Engineer: Which surface of the target does this binder cover?

Analyst: It lies along a helix and the neighbouring loops of the signal transduction histidine-protein kinase BarA, where nonpolar side chains sit among charged ones. All structures and binding effects here are computed, and none has been tested by experiment.

Engineer: The target sequence is: MTKKRILIIDDDPRNIFALTATLRAKSFECISCLSAEEALKKLESEDVFDAILIDMMMPEMDGYEAIPLIKKIPARKDVLLIAVTAQAMVGDKEKCLAAGADDYISKPIDVDKMLAALDTI

The starting minibinder, 65 residues long, is: HMSEAQKRANFVQIFRNLRKILKDKGASKKFLDKYQKLLDKFDKTGEFDEFKALVRKYVEKHHDQ

Backbone model:
Amino acid sequence: MTKKRILIIDDDPRNIFALTATLRAKSFECISCLSAEEALKKLESEDVFDAILIDMMMPEMDGYEAIPLIKKIPARKDVLLIAVTAQAMVGDKEKCLAAGADDYISKPIDVDKMLAALDTI
Amino acid sequence: HMSEAQKRANFVQIFRNLRKILKDKGASKKFLDKYQKLLDKFDKTGEFDEFKALVRKYVEKHHDQ
Repeated sequence: MTKKRILIIDDDPRNIFALTATLRAKSFECISCLSAEEALKKLESEDVFDAILIDMMMPEMDGYEAIPLIKKIPARKDVLLIAVTAQAMVGDKEKCLAAGADDYISKPIDVDKMLAALDTI
Repeated sequence: HMSEAQKRANFVQIFRNLRKILKDKGASKKFLDKYQKLLDKFDKTGEFDEFKALVRKYVEKHHDQ
């Protein structure tokens, strides 16, 4: 009945458009932020979010800085947080998880893997 | 650091998967053929606006259904 709400954090509007179109086709509701700073403000609100997709490479504040700050927000510490990274080299997974991400997805984004990760909510 | 070609390949991958989702949800052959044609044009030339308009119009018409 109530659609699950996904927060998309990515500085590229084309990425936001592509992910929003795909997730809406799968009956998700999407909210987007173009920066980590904008996202932190929205996450302090009373809005419900069932999961967060966060791009790790953003200007000013990147995902490695943002994820620990998000997890410090009491209402958000248990929200499923999926890191999206272009860097799939040895150690990049461990860095995402050490920052507090619950899962990670490498670019180019495998939509089936993304949907499977979201299926837990 | 991703190049524009790498960024374009990432978008093309996402939109190929979206085409499959829309097909499974009953999108017409006429729409899917136009979708593929514009996606190929985007892949080749970087022309995104025409493709974006097609996708946006379809999603807005069929959201919540």

Each design is compared with its parent, the best design so far. How does p.Lys25His, in the binder's first helix, compare?

Analyst: It probably underperforms the parent. Lys25 only grazes target Ala25, and histidine merely brushes target Ala25 and Lys26. Elsewhere, binder Asp64 loses its salt bridge to target Lys3, which may contribute to the decline.

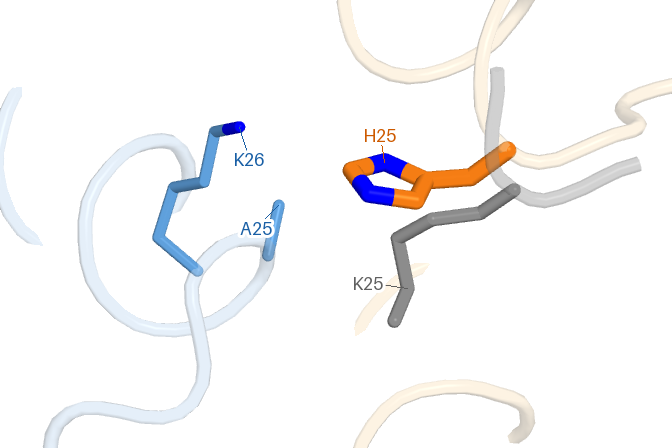
The p.Lys25His mutation beside target Ala25 and Lys26, with the old side chain gray, the new one orange and target residues blue. Dashes in these pictures mark polar contacts in a single prediction; the description keeps to bonds found in a majority of the models.

Engineer: Is p.Lys7Arg, in the same helix, neutral for binding?

Analyst: Yes, it is predicted to be neutral. Lys7 sits near the like charge of target Arg14, whereas arginine forms a salt bridge with target Asp12. That looks more favorable, but exposed charge pairs often earn little because water competes for them. The parent stays.

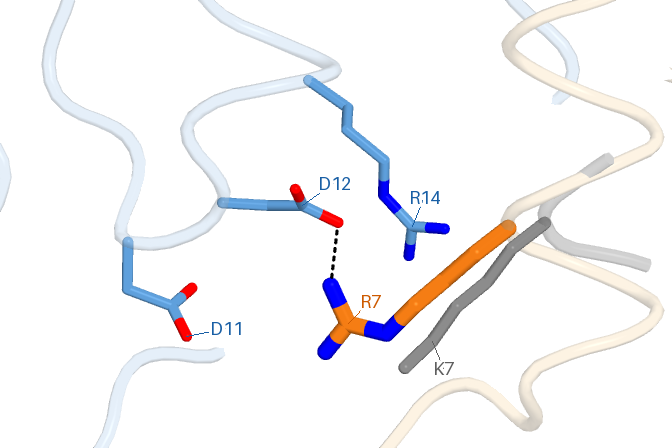
The p.Lys7Arg mutation with target Asp11, Asp12 and Arg14.

Engineer: What does p.Ile21Val, also in the first helix, do to binding?

Analyst: Predicted binding becomes weaker. Ile21 rests against target Lys26, and valine touches both Ala25 and Lys26 of the target. Valine offers less nonpolar surface, but the contacts alone don't explain the loss.

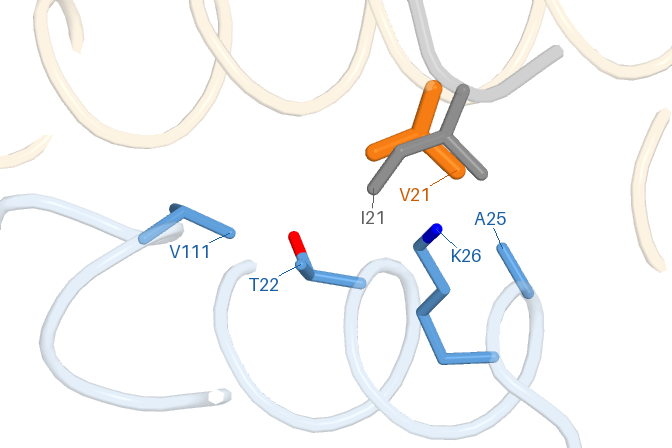
The p.Ile21Val mutation with target Thr22, Ala25, Lys26 and Val111.

Engineer: How does p.Asn17Gly, a turn earlier, compare with the parent?

Analyst: It probably outperforms it by a wide margin and becomes the new parent. Asn17 lies against target Val111, which glycine hardly reaches. Meanwhile, binder Gln13 settles against target Ile109 and gains hydrogen bonds to the backbone of target Pro108 and Ile109. Perhaps asparagine's polar amide is a poor neighbour for valine, and removing it lets the helix seat better.

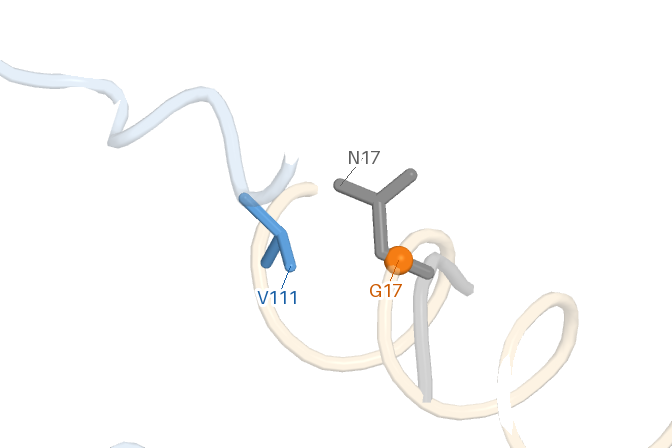
The p.Asn17Gly mutation beside target Val111.

Engineer: Is combining p.Ile14Val and p.Gly17Leu a neutral change?

Analyst: No, it is predicted to be very detrimental. In the first helix, Ile14 presses on target Ala18 and Ile109, while the shorter valine only skims that area. Leu17 contacts target Val111. Other contacts shift too, with binder Met2 and Asn10 leaving target Lys107 and binder Lys25 meeting target Ala25. Looser packing at position 14 is a plausible cause, but the two mutations can't be separated.

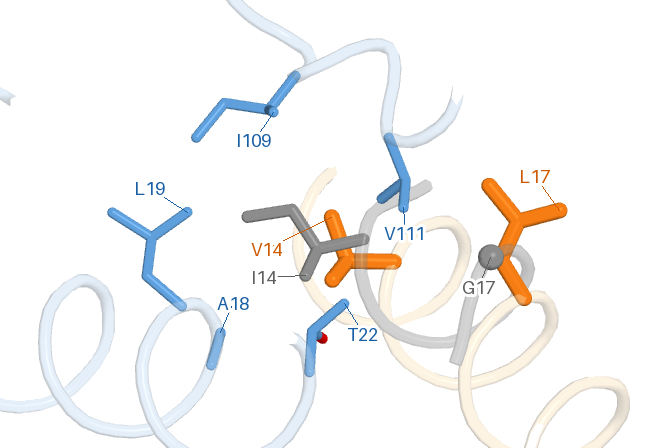
The p.Ile14Val and p.Gly17Leu mutations with target Ala18, Leu19, Thr22, Ile109 and Val111.

Engineer: What consequence does p.Gln13Arg have?

Analyst: Essentially none for predicted binding, so the parent stays. Arginine keeps the hydrogen bond to the backbone of target Pro108, gives up the one to Ile109 and adds a salt bridge with target Asp110. The changes may offset each other, or this first-helix position may matter little.

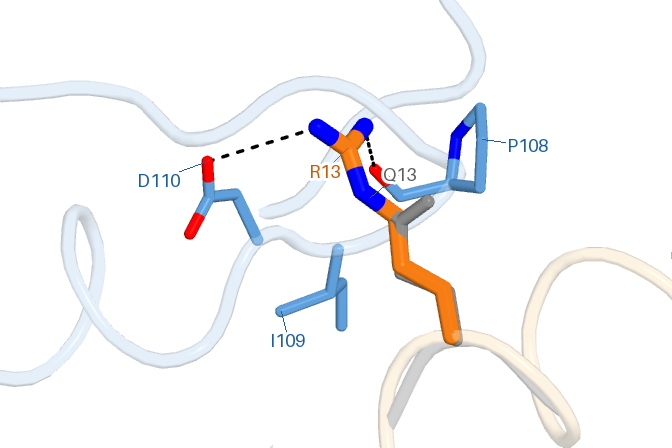
The p.Gln13Arg mutation with target Pro108, Ile109 and Asp110.

Engineer: How does p.Asn10Trp, a turn before it, fare against the parent?

Analyst: It probably does worse. Asn10 sits against target Lys107 and Pro108 and hydrogen-bonds to the backbone of target Ile109. Tryptophan keeps the packing and reaches target Ala86, but loses that bond. Binder Met2 also comes off target Ala86 and Lys107, and binder Gln13 loses its bond to target Pro108. The bulky ring seems to crowd a site suited to a small amide.

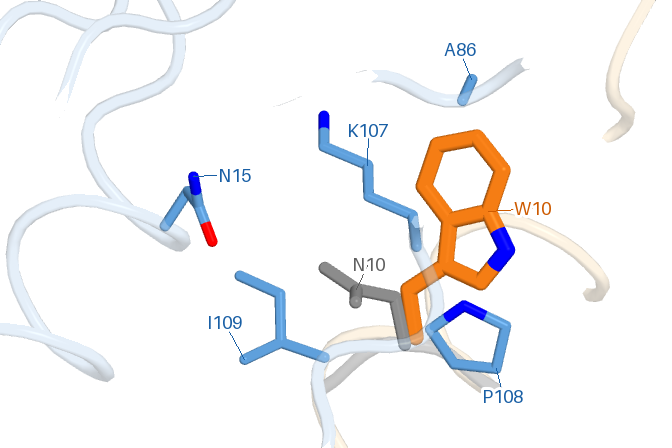
The p.Asn10Trp mutation with target Ala86, Lys107, Pro108 and Ile109.

Engineer: Is p.Ile14Leu neutral?

Analyst: No, it is expected to weaken binding. Leucine keeps isoleucine's contacts with target Ala18 and Ile109 and adds target Leu19, so no missing contact accounts for it. The two side chains are the same size, which suggests that isoleucine's branching fits better.

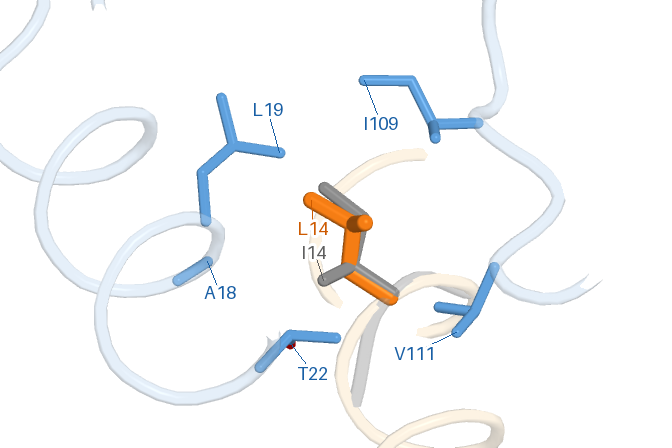
The p.Ile14Leu mutation with target Ala18, Leu19 and Ile109.

Engineer: What happens to binding with the adjacent p.Phe15Lys?

Analyst: It is predicted to become much weaker. Phe15 lies against target Phe17 and Ala18. With lysine, the binder can't be placed reliably on the target, so its contacts are unknown. Replacing an aromatic ring with a charge on this nonpolar patch is likely costly.

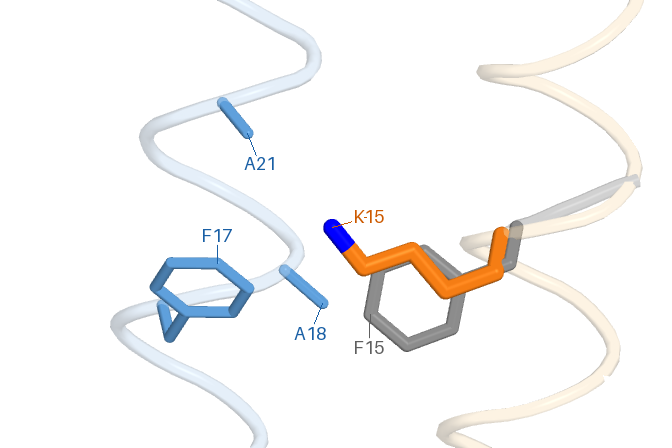
The p.Phe15Lys mutation with target Phe17, Ala18 and Ala21.

Engineer: How does a design with p.Glu60Asp, in the third helix, and p.Asp64Pro, in the tail, compare?

Analyst: It probably far outperforms the parent, and both mutations carry forward. In the parent, neither Glu60 nor Asp64 holds a lasting contact with the target. Now Asp60 forms a salt bridge with target Arg24, and the backbone of Pro64 hydrogen-bonds to target Lys3. Binder Val59 also meets target Ala21 and Arg24, and the backbone of binder His63 bonds to that arginine. Proline may stiffen the tail while the shorter acid positions its charge well, but neither can be credited alone.

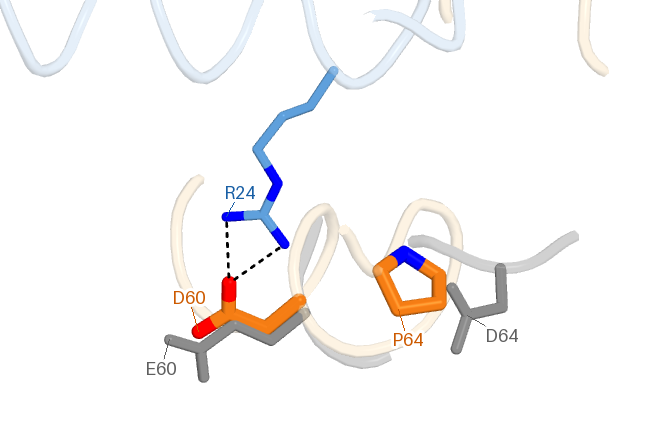
The p.Glu60Asp and p.Asp64Pro mutations with target Arg24, the old binder overlaid on the new pose.

Engineer: Is p.Gln13Met neutral as far as binding goes?

Analyst: Yes, in the predictions, and it isn't kept. Methionine lies against target Pro108, Ile109 and Asp110 without glutamine's hydrogen bonds to the target backbone. Those bonds therefore look dispensable, which makes them a doubtful explanation for the earlier gain from p.Asn17Gly.

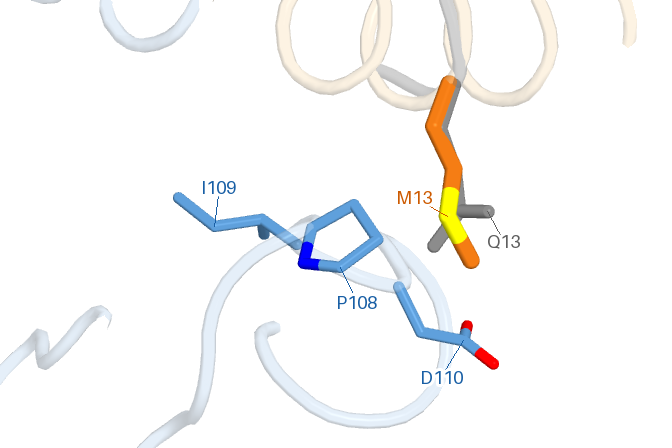
The p.Gln13Met mutation with target Pro108, Ile109 and Asp110.

Engineer: What effect does p.Phe11Leu, in the first helix, have?

Analyst: Modelled binding becomes stronger, and this design is the new parent. Both side chains rest on target Arg14 and Asn15, so the contacts don't reveal why. Leucine may fit more easily beside these polar residues, and it generally favors a helix more than phenylalanine does.

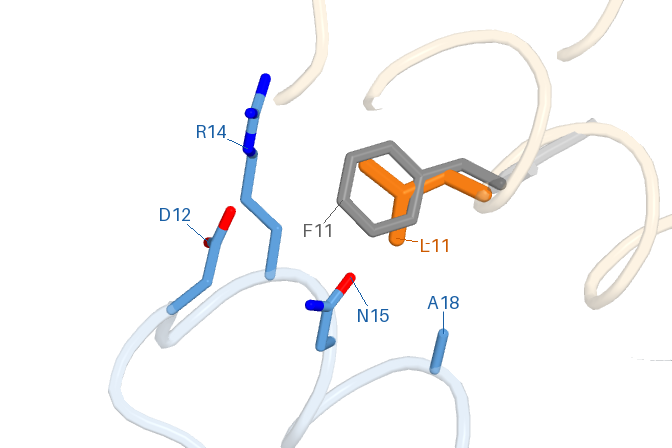
The p.Phe11Leu mutation with target Asp12, Arg14, Asn15 and Ala18.

Engineer: How do p.Gln13Ser and p.His63Tyr together compare with that parent?

Analyst: They probably match it, and neither is kept. Serine still touches target Pro108 and bonds to the backbone of target Ile109, but loses the bond to the former and the packing against the latter. In the tail, tyrosine retains histidine's backbone bond to target Arg24 and contact with target Ala25, and also leans on the arginine. Both positions seem tolerant, though opposing effects could cancel.

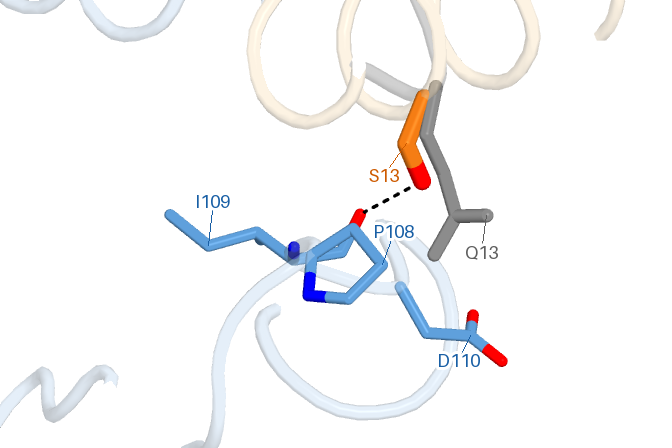
The p.Gln13Ser mutation with target Pro108, Ile109 and Asp110.

Engineer: Is p.Gly17Tyr a neutral change?

Analyst: Yes, it is computed to be neutral, so glycine stays. Where glycine scarcely meets target Val111, tyrosine covers target Val111, Asp112 and Leu115 and hydrogen-bonds to the aspartate. Binder Ile14 trades target Leu19 for Val111, and binder Gln13 loses its packing against target Ile109. A large residue evidently fits, so small size alone can't explain glycine's advantage over asparagine.

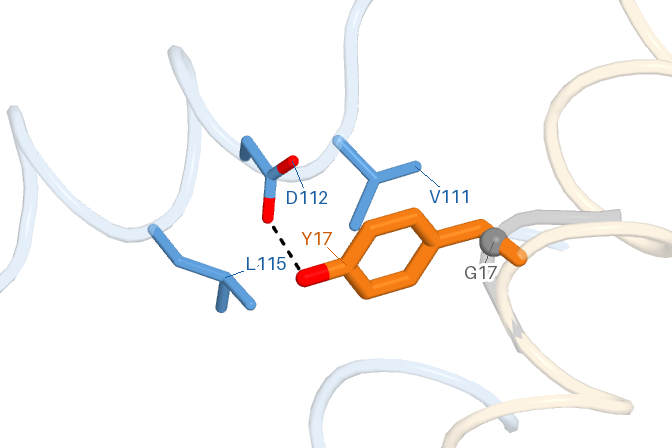
The p.Gly17Tyr mutation with target Val111, Asp112 and Leu115.

Engineer: What does p.Gln65Asn, at the binder's C-terminus, do?

Analyst: Expected binding is about unchanged, and the parent stays. Like glutamine, asparagine contacts target Arg24 and Glu29 and hydrogen-bonds to the backbone of target Cys30. It no longer nestles against that cysteine, apparently at little cost.

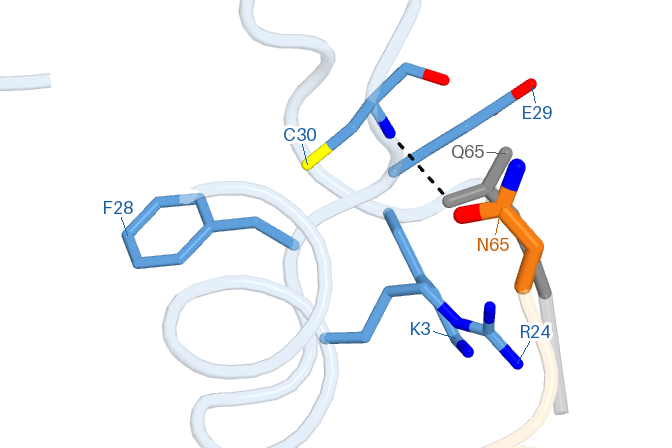
The p.Gln65Asn mutation with target Arg24, Glu29 and Cys30.

Engineer: How does p.Gln65Asn fare when paired with p.Lys52His in the third helix?

Analyst: The pair probably matches the parent and isn't carried forward. Histidine rests on target Phe17, as lysine does. Asn65 makes the same contacts as in the previous design, plus a backbone hydrogen bond to target Lys3, with no evident net benefit.

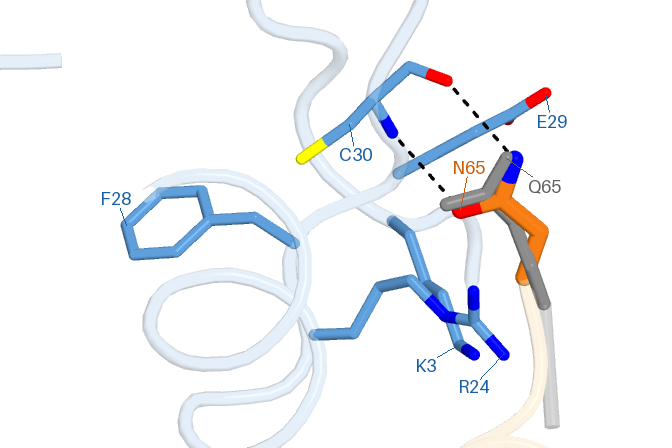
The p.Gln65Asn mutation with target Lys3, Arg24, Glu29 and Cys30.

Engineer: Which design ranks best overall?

Analyst: The one carrying p.Phe11Leu, p.Asn17Gly, p.Glu60Asp and p.Asp64Pro. It is predicted to bind far better than the starting design, and its interface is modelled with confidence.

Its sequence is: HMSEAQKRANLVQIFRGLRKILKDKGASKKFLDKYQKLLDKFDKTGEFDEFKALVRKYVDKHHPQ

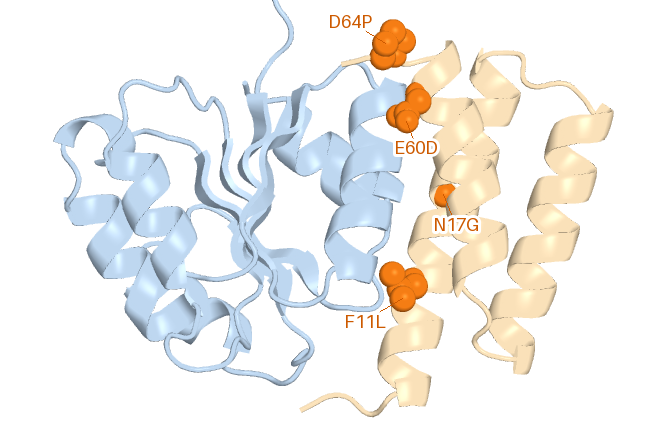
The whole final complex, with the target pale blue, the binder pale orange and the side chains that differ from the start as orange spheres.

Engineer: So what does this target want from a binder?

Analyst: The predictions favor well-fitted nonpolar side chains along the binder's first helix: Phe15 against target Phe17 and Ala18, Ile14 against target Ala18 and Ile109, Ile21 against target Lys26, and Leu11 beside target Arg14 and Asn15. At binder position 10, they prefer a small amide that bonds to the target backbone. The third helix also surrounds target Phe17, though of those contacts only binder position 52 is varied here.

Toward the C-terminus, they favor binder Asp60 and Pro64 together, engaging target Arg24 and Lys3. Binder position 17 does well with glycine or tyrosine, while positions 7, 13, 52, 63 and 65 appear to tolerate the substitutions tried, with extra contacts bringing no clear gain.

On the binder, the predictions argue against lysine at 15, tryptophan at 10, asparagine at 17 and histidine at 25, and against assuming that a similar aliphatic residue can stand in for isoleucine at 14 or 21.